The binder, an 83-residue minibinder, covers a surface of helices and loops where aromatic and aliphatic side chains lie among polar and charged ones. That surface belongs to the target, a transposase IS200-like domain-containing protein from the Parcubacteria group. All structures and outcomes here come from computation, and none was measured by experiment.

Target sequence: MVGDIYHICNRGIRKEKIFDRDSDYFRFVLNLYRLNNKGESLRMNQHRKFINSFPEQDKIVEILKWTLLPNHYHLLLYEKVDGGVLEFVKRLGNSFTKYINIKRETSGYLFQNSARIIQIKNNRHFLYIPFYIDLNLLDLIYSKDEHKKMNIKKSLNFFKNYKWSSFRDYFGDQTSPFSKIINKDLFYEFFDTNQEDYHEELCEFLKGEEYKTLKNELIKDKLVDVAG

Starting binder sequence: MPEMLSIVFAVVLQNGPDVEVLKFQIGDNRAILGVFQDDKYRVYLIQRNGDSYSVKLLSTTDDPKEWEKKAEEFDEKYVKEEQ

This is the structural model for those sequences.
Amino acid sequence: MVGDIYHICNRGIRKEKIFDRDSDYFRFVLNLYRLNNKGESLRMNQHRKFINSFPEQDKIVEILKWTLLPNHYHLLLYEKVDGGVLEFVKRLGNSFTKYINIKRETSGYLFQNSARIIQIKNNRHFLYIPFYIDLNLLDLIYSKDEHKKMNIKKSLNFFKNYKWSSFRDYFGDQTSPFSKIINKDLFYEFFDTNQEDYHEELCEFLKGEEYKTLKNELIKDKLVDVAG
Amino acid sequence: MPEMLSIVFAVVLQNGPDVEVLKFQIGDNRAILGVFQDDKYRVYLIQRNGDSYSVKLLSTTDDPKEWEKKAEEFDEKYVKEEQ
């Protein structure tokens, strides 16, 4: 429904990579902007020069968070128009599958299933769902067996420099290159927080023992999908 | 001052879906984009010039192998070397 927030996740068939190189990630990131429009896609005037401005959007969702990993992705979406979340997710999957199949000279499905779309409901874990989405980045640094030995400072520094996530928009020291994709103010409003409080809560969460406990509770309550 | 990747993002968005970015290399003030556009393989240089940027077409070819060779040459010349 309009006004609701959804967690979206999808992964490659047989857990295979969906992104092979930086240009694949970039293409998906371009589509987060271009396909968020009431029309099928943004169209540019053929006479426009390269300029430092962004094309106007007639958005169907607000994007609150996004994280791209080699074999799956996560989104946190606010539904702006009726059916906007389902339509946006469909466009993303179809467009990216077509791109990858052409590039790889393959056919068929890139993703294992239809994307998982889970409504985020107000409960005791409500604020931690965005952290869970971000913490999937740990798999880039550590194997699952190594998570107990996580270096928090090293991990946060890696996350702040990872190009293919909105983590930098919330916690980075510099303006993120893709900051125009997200609605950060809407995120803070919906989760009743601000930049300083959100940062403190993440740091406390990572220092605590509760990271694995929360992940298991979110899976049990079906608030997030386990993609990896 | 925006990161070079932000400039590349904006530039590609303004050209719409007709420009297919197949590779890029990004330095602090320069980027090389390998694209497919108008049924041609092209290499562009995007360069930061203070508060502005410029875009220059460096090569166009029908041959994807020549295009890859040129993209590597221009990456070495413009991105990997100091300004």

## Round 1: Lys23Glu

The binder is modified through Lys23Glu, and its predicted affinity falls below that of the start, which remains the running best. On the binder's first strand, Lys23 only grazes target Ser23. With glutamate there, the binder cannot be placed with confidence, and so faint an original contact does not explain the loss.

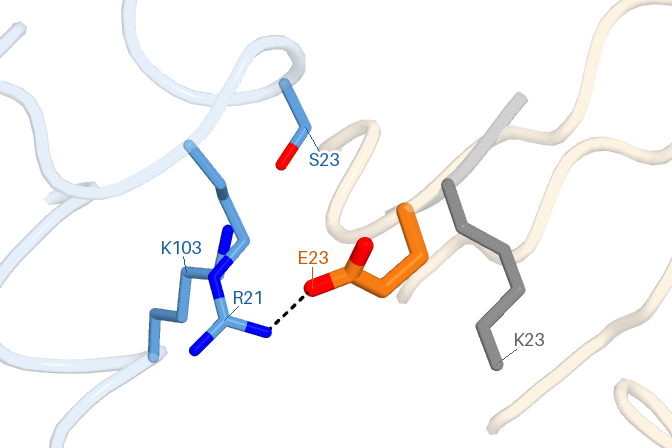
Lys23Glu is shown with the old side chain in gray, the new one in orange, and target Arg21, Ser23 and Lys103 in blue. These views use one predicted model apiece and draw its polar contacts as dashes; some don't hold up in repeat predictions, and the text doesn't count them.

## Round 2: Glu3Leu and Leu5Arg

Following Glu3Leu and Leu5Arg, the modelled complex shows severely impaired binding. In the binder's first helix, Glu3 forms a salt bridge with target Arg168, while Leu5 nestles against target Phe26, Lys163, Pro177 and Phe178. The variant has no reliable placement. Removing the bridge could be responsible, as could pushing a positive charge into a largely nonpolar patch beside a lysine.

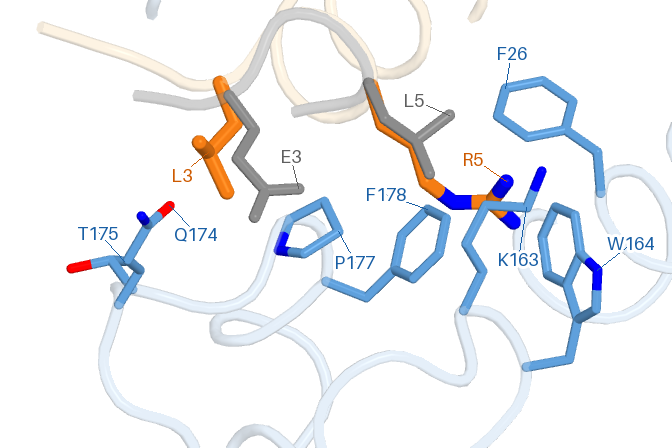
Leu5Arg and Glu3Leu are overlaid on the earlier pose, with target Phe26, Lys163, Pro177 and Phe178.

## Round 3: Pro64Lys

Set against the running best, the Pro64Lys variant is predicted to bind worse. Pro64, in the binder's second helix, has no lasting contact with the target. Lysine forms a salt bridge to target Glu105, but binder Leu5 loses touch with target Lys163. The new charge pair may come at the expense of fit elsewhere.

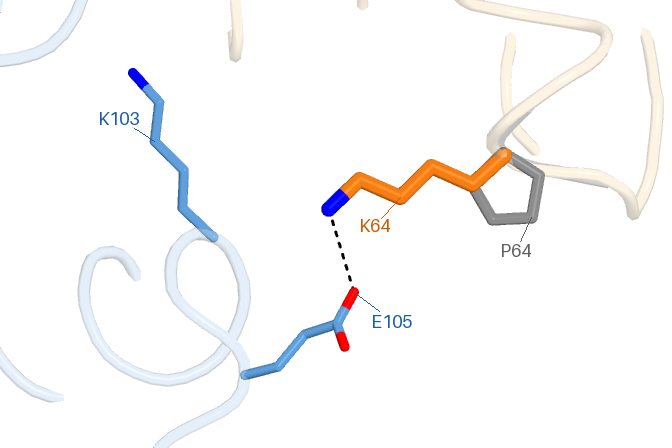
Pro64Lys appears near target Lys103 and Glu105, with the old binder overlaid on the new pose.

## Round 4: Gln14Arg and Lys23Glu

Adding Gln14Arg and Lys23Glu is expected to make binding tighter, and both are carried forward. In the binder's first helix, Gln14 hydrogen-bonds to the backbone of target Ile51 and Ser53. Arginine gives up Ile51, lies against target Met44, and bonds to both backbone and side chain of Ser53. Binder Glu23 now forms a salt bridge with target Arg21. Since Lys23Glu alone ranks below the start, the arginine appears to make the difference, perhaps by steadying a pose in which the bridge can form.

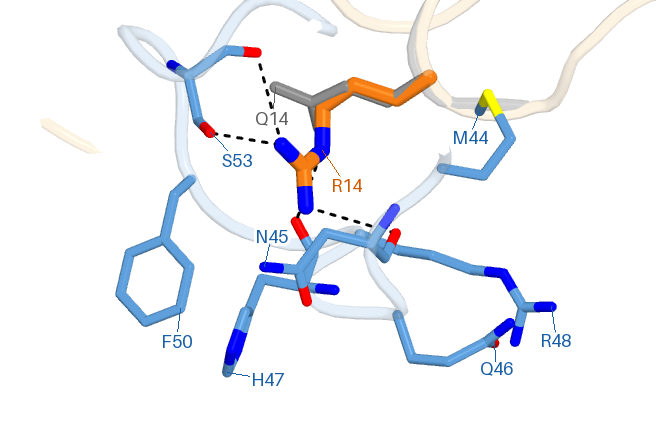
Gln14Arg is shown with target Met44, Arg48, Phe50 and Ser53.

## Round 5: Arg14Gln and Gly16Phe

Carrying Arg14Gln and Gly16Phe, the modelled complex appears more stable than the running best and takes its place. The restored Gln14 leaves target Met44 and hydrogen-bonds with target Arg48 and the backbone of Phe50 and Ser53. In the following binder loop, Gly16 only brushes target Arg34, and Phe16 finds no consistent partner. Its neighbours do: Pro17 meets Met44 and bonds through its backbone to Arg34, which also forms a salt bridge with binder Asp18.

This design differs from the round 1 variant only by Gly16Phe. The phenylalanine therefore seems to help indirectly, possibly because replacing a flexible glycine reshapes the loop.

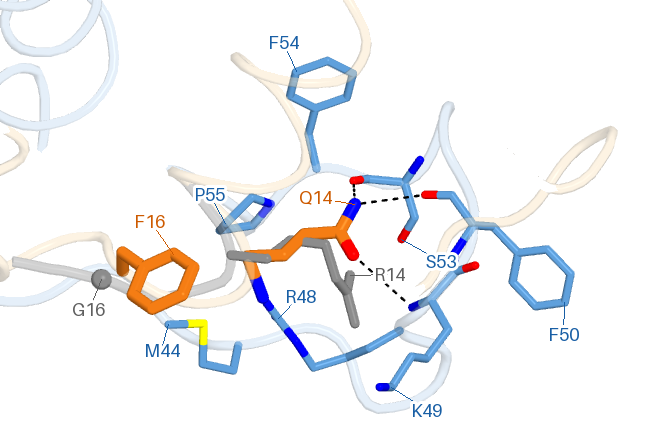
Arg14Gln and Gly16Phe are shown with target Met44, Arg48, Phe50 and Ser53.

## Round 6: Leu5Phe and Ile7Met

Our model suggests that Leu5Phe with Ile7Met hinders recognition of the target. Binder Phe5 reaches target Trp164 but gives up Phe26 and Pro177, while Met7 touches target Ile51 just as isoleucine does. Along the same binder helix, Glu3 loses its salt bridge, Ser6 its hydrogen bond and Val12 its contact with target Phe26. The larger ring may shift the helix, though the methionine could share responsibility.

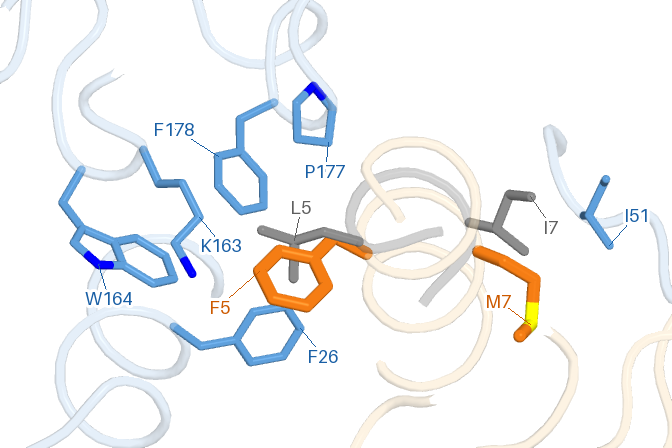
Leu5Phe and Ile7Met are shown with target Phe26, Ile51, Trp164 and Pro177.

## Round 7: Leu13Tyr and Glu23Tyr

When the binder takes Leu13Tyr and Glu23Tyr, its predicted affinity falls sharply. Leu13, in the first helix, fits among target Leu30, Tyr33, Phe54 and Pro55. Binder Glu23 by now pairs with target Arg21 and Lys103 and hydrogen-bonds to Ser23. No dependable pose emerges for the variant. One tyrosine may crowd the nonpolar site, while the other removes the charge needed for the salt bridges.

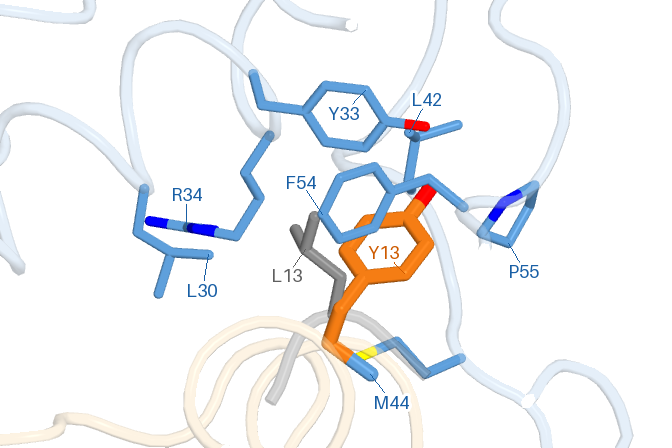
Leu13Tyr is shown among target Leu30, Tyr33, Phe54 and Pro55.

## Round 8: Leu13Gln and Gln14Glu

Following Leu13Gln and Gln14Glu, computed binding is greatly impaired, and the binder's position becomes uncertain. Glutamine at 13 would put a polar amide where leucine meets target Leu30 and Phe54. Glutamate at 14 lacks the amide that donates hydrogen bonds to the target backbone at Phe50 and Ser53. Either change could contribute.

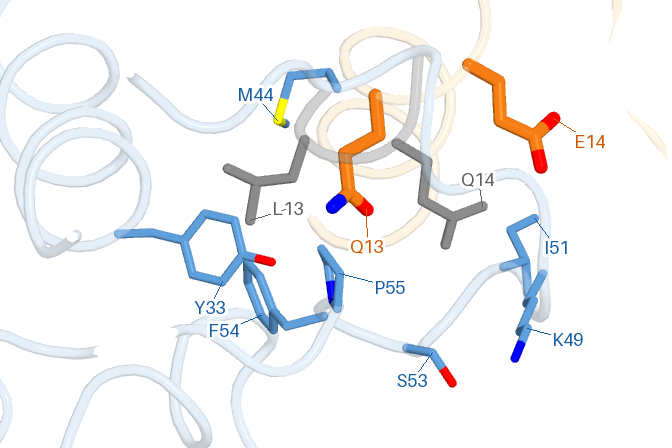
Leu13Gln and Gln14Glu are shown with target Tyr33, Ser53, Phe54 and Pro55.

## Round 9: Gln14Glu and Glu23Asn

The variant with Gln14Glu and Glu23Asn is compared with the running best, and its predicted binding is worse. Binder Glu14 trades the bonds to target Arg48, Phe50 and Ser53 for one to the backbone of Asn45. Binder Asn23 merely skims target Ser23, with the salt bridges gone, and Val8 leaves target Phe26. The drop is smaller than in round 8, which shares Gln14Glu, suggesting that losing Leu13 matters there.

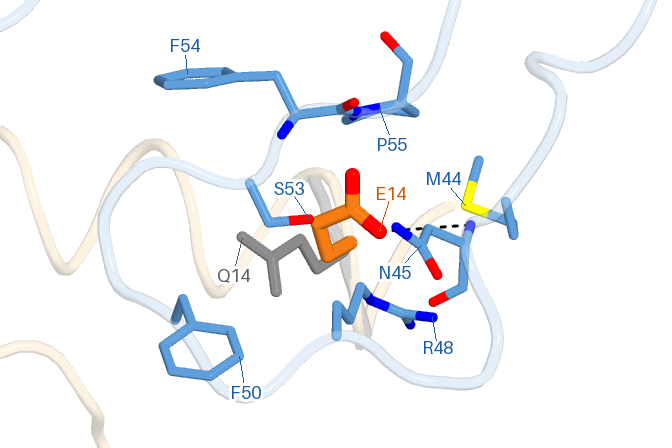
Gln14Glu is shown with target Asn45, Arg48, Phe50 and Ser53.

## Round 10: Ser6Trp and Glu23Tyr

Adding Ser6Trp and Glu23Tyr is expected to make binding much weaker. In the binder's first helix, Ser6 hydrogen-bonds to the backbone of target Pro177. Tryptophan loses that bond while spreading onto target Ile51, Asn52 and Phe54. Binder Tyr23 keeps only a glancing contact with target Ser23, and binder Tyr53 loses its packing against target Lys49. The extra nonpolar contact apparently cannot offset these losses, and the bulk may itself be a burden.

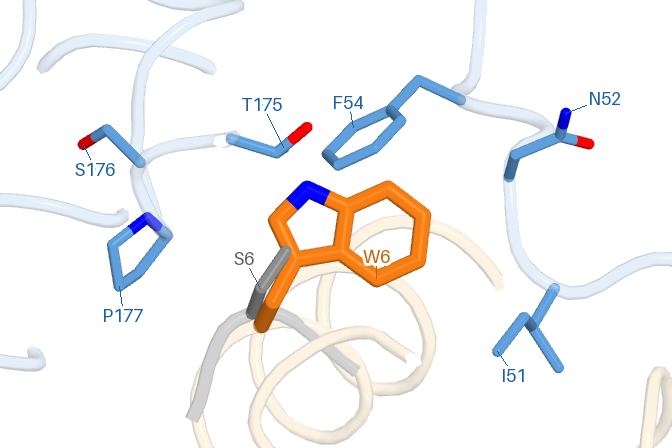
Ser6Trp is shown with target Ile51, Asn52, Phe54 and Pro177.

## Round 11: Phe9Trp and Ser52Tyr

Carrying Phe9Trp and Ser52Tyr, the modelled complex appears far less stable than the running best. Phe9, in the binder's first helix, sits among target Phe26, Val29, Leu30, Tyr33, Phe54, Phe178 and Ile181. Tryptophan loses Val29 and reaches target Lys180, and binder Ser6 loses its hydrogen bond, hinting that the larger ring sits less deeply. On the fourth strand, Tyr52 exchanges serine's bond to the backbone of target Lys49 for packing against Lys49 and Phe50. The two effects cannot be separated.

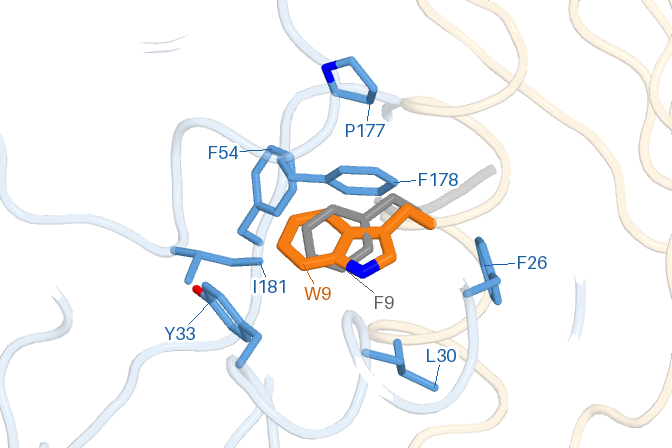
Phe9Trp is shown among target Phe26, Leu30, Tyr33, Phe54, Phe178 and Ile181.

## Round 12: Leu13Glu

Our model suggests that Leu13Glu strongly hinders recognition of the target. The binder adopts a different pose, in which Glu13 rests against target Lys49, having left Leu30, Tyr33, Phe54 and Pro55. As a lone replacement, this is the clearest evidence on position 13. Burying a carboxylate in that nonpolar site would strip it of water, which probably makes the original pose too costly.

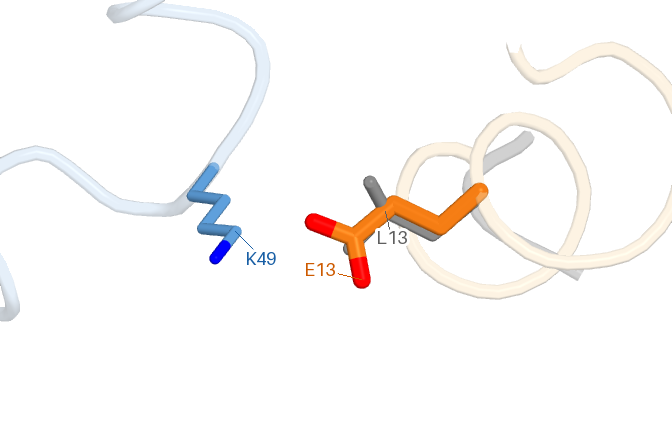
Leu13Glu appears beside target Lys49, with the old binder overlaid on the new pose.

## Round 13: Leu13Val and Tyr53Trp

The binder is modified through Leu13Val and Tyr53Trp, and its predicted affinity falls steeply. Valine keeps target Tyr33, Phe54 and Pro55 but no longer reaches Leu30. On the binder's fourth strand, Tyr53 lies along target Lys49, Phe50 and Ile51, whereas tryptophan holds only Lys49. Binder Val19 and Val21 gain contacts, while Ser6, Phe9 and Pro17 lose some. Nonpolar character alone may be insufficient at 13, since valine is shorter and less suited to helices, but the tryptophan could also account for the fall.

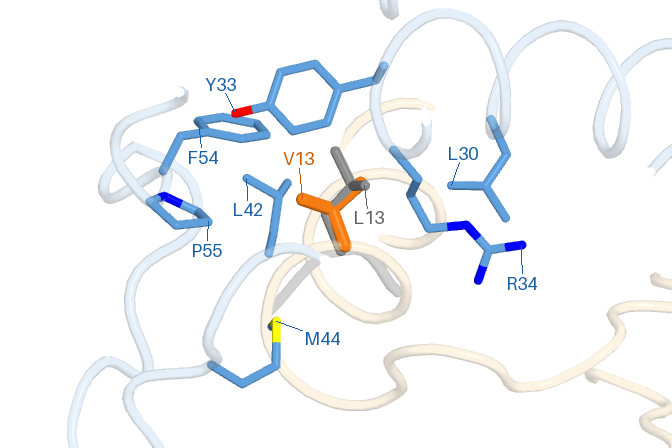
Leu13Val is shown among target Leu30, Tyr33, Phe54 and Pro55.

## Round 14: Pro17Val

Following Pro17Val, predicted binding is essentially unchanged, and the running best keeps its proline. In the binder loop, Pro17 touches target Met44 and bonds through its backbone to target Arg34. Valine instead leans on Arg34, while binder Gln14 picks up Met44. The exchanges seem to balance.

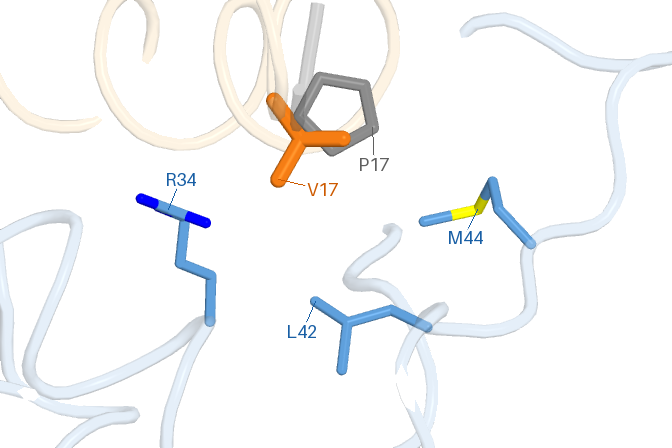
Pro17Val is shown with target Arg34, Leu42 and Met44.

## Round 15: Phe24Leu

Weighed against the running best, the Phe24Leu variant has roughly equivalent computed binding, and it is not adopted. Phe24, on the binder's first strand, covers target Asp22, Ser23 and Phe26. Leucine retains only Phe26, and binder Glu23 loses its bridge to target Lys103. This suggests that nonpolar contact with Phe26 is the main job here, and that the Lys103 bridge is dispensable.

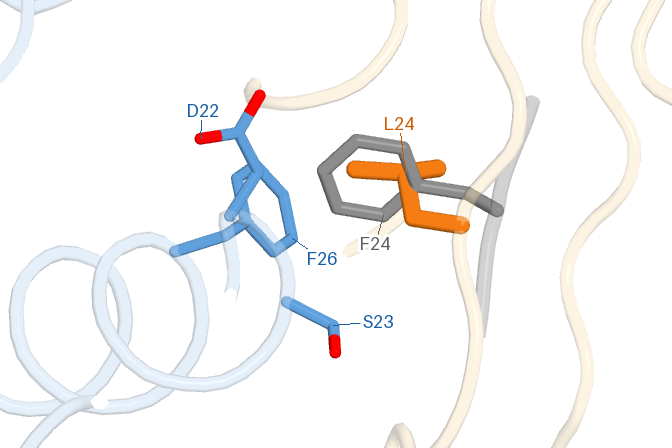
Phe24Leu is shown with target Asp22, Ser23 and Phe26.

## Round 16: Glu3His and Phe9Val

Adding Glu3His and Phe9Val is expected to make binding far weaker, and the variant has no trustworthy placement. Histidine cannot reproduce the salt bridge from binder Glu3 to target Arg168. Valine would leave much of the pocket between target Phe26, Phe54 and Phe178 empty. That cavity seems the likelier cause, although neither replacement is tested alone.

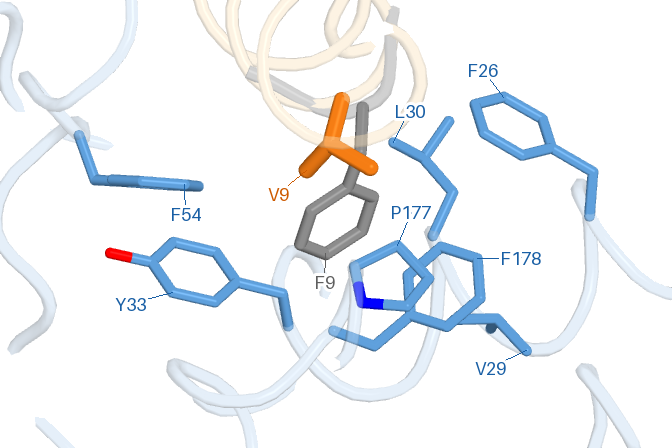
Phe9Val is overlaid on the earlier pose, among target Phe26, Val29, Leu30, Phe54 and Phe178.

## Round 17: Leu22Gln

Carrying Leu22Gln, the modelled complex appears more stable than the running best, and the replacement is kept. Leu22, on the binder's first strand, engages target Ser23 and Lys103 only through its backbone. Glutamine lies against target Phe26 and Arg27 and hydrogen-bonds to Arg27 and the backbone of Ser23. Its amide can both donate and accept, which probably suits this polar rim.

Elsewhere, binder Val21 gains target Lys103 and binder Ser52 gains target Phe50. The gains evidently outweigh the loss of binder Ser6's hydrogen bond, Phe9's contact with target Tyr33 and Glu20's bridge to target Arg27.

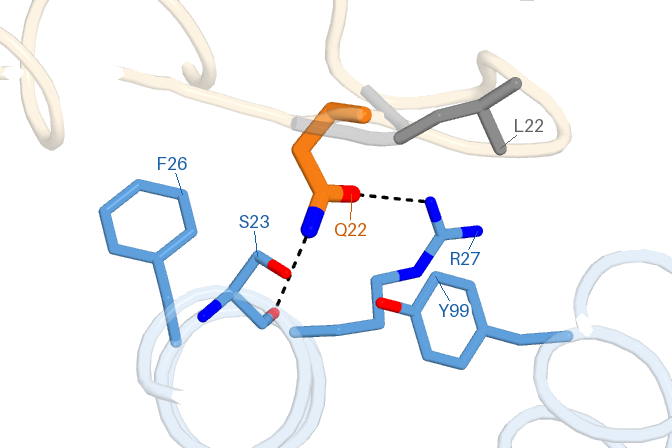
Leu22Gln is shown with target Ser23, Phe26, Arg27 and Tyr99.

## What the target wants

The round 17 design ranks highest overall, with a confidently modelled interface and predicted binding far better than the start. It carries Gly16Phe, Leu22Gln and Lys23Glu.

Final binder sequence: MPEMLSIVFAVVLQNFPDVEVQEFQIGDNRAILGVFQDDKYRVYLIQRNGDSYSVKLLSTTDDPKEWEKKAEEFDEKYVKEEQ

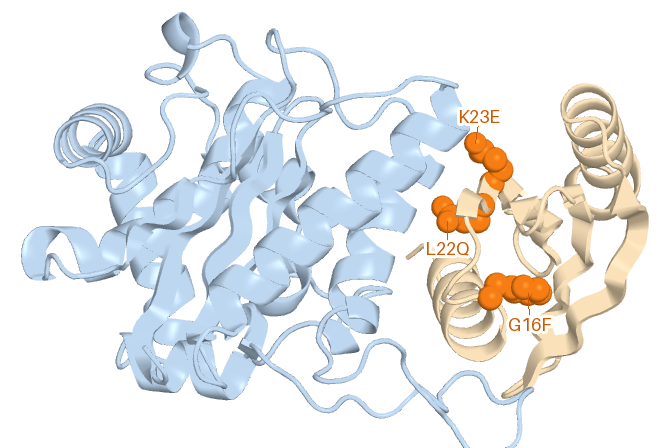
The whole final complex is shown with the target in pale blue, the binder in pale orange, and the side chains that differ from the start as orange spheres.

The predictions favor a nonpolar helix face, formed by binder Leu5, Val8, Phe9, Val12 and Leu13, over the target patch around Phe26, Leu30, Phe54 and Phe178. Leucine at 5 and 13 and phenylalanine at 9 are the preferred fits. Every variant altering them ranks lower, although only Leu13Glu is tested alone.

Around that core, they favor polar partners: a hydrogen-bond donor such as glutamine or arginine at binder position 14 for the target loop around Ser53, glutamine at 22 for target Ser23 and Arg27, and phenylalanine over glycine at 16, apparently to present the binder loop to target Arg34. Glutamate at 23 pairs with target Arg21 in the higher-ranked designs, yet is unfavorable when added alone to the start. Positions 17 and 24 tolerate valine and leucine, respectively.

The predictions argue against putting charge or polarity into the nonpolar face, changing the size of its side chains, or adding bulky rings and outlying salt bridges at the cost of existing contacts.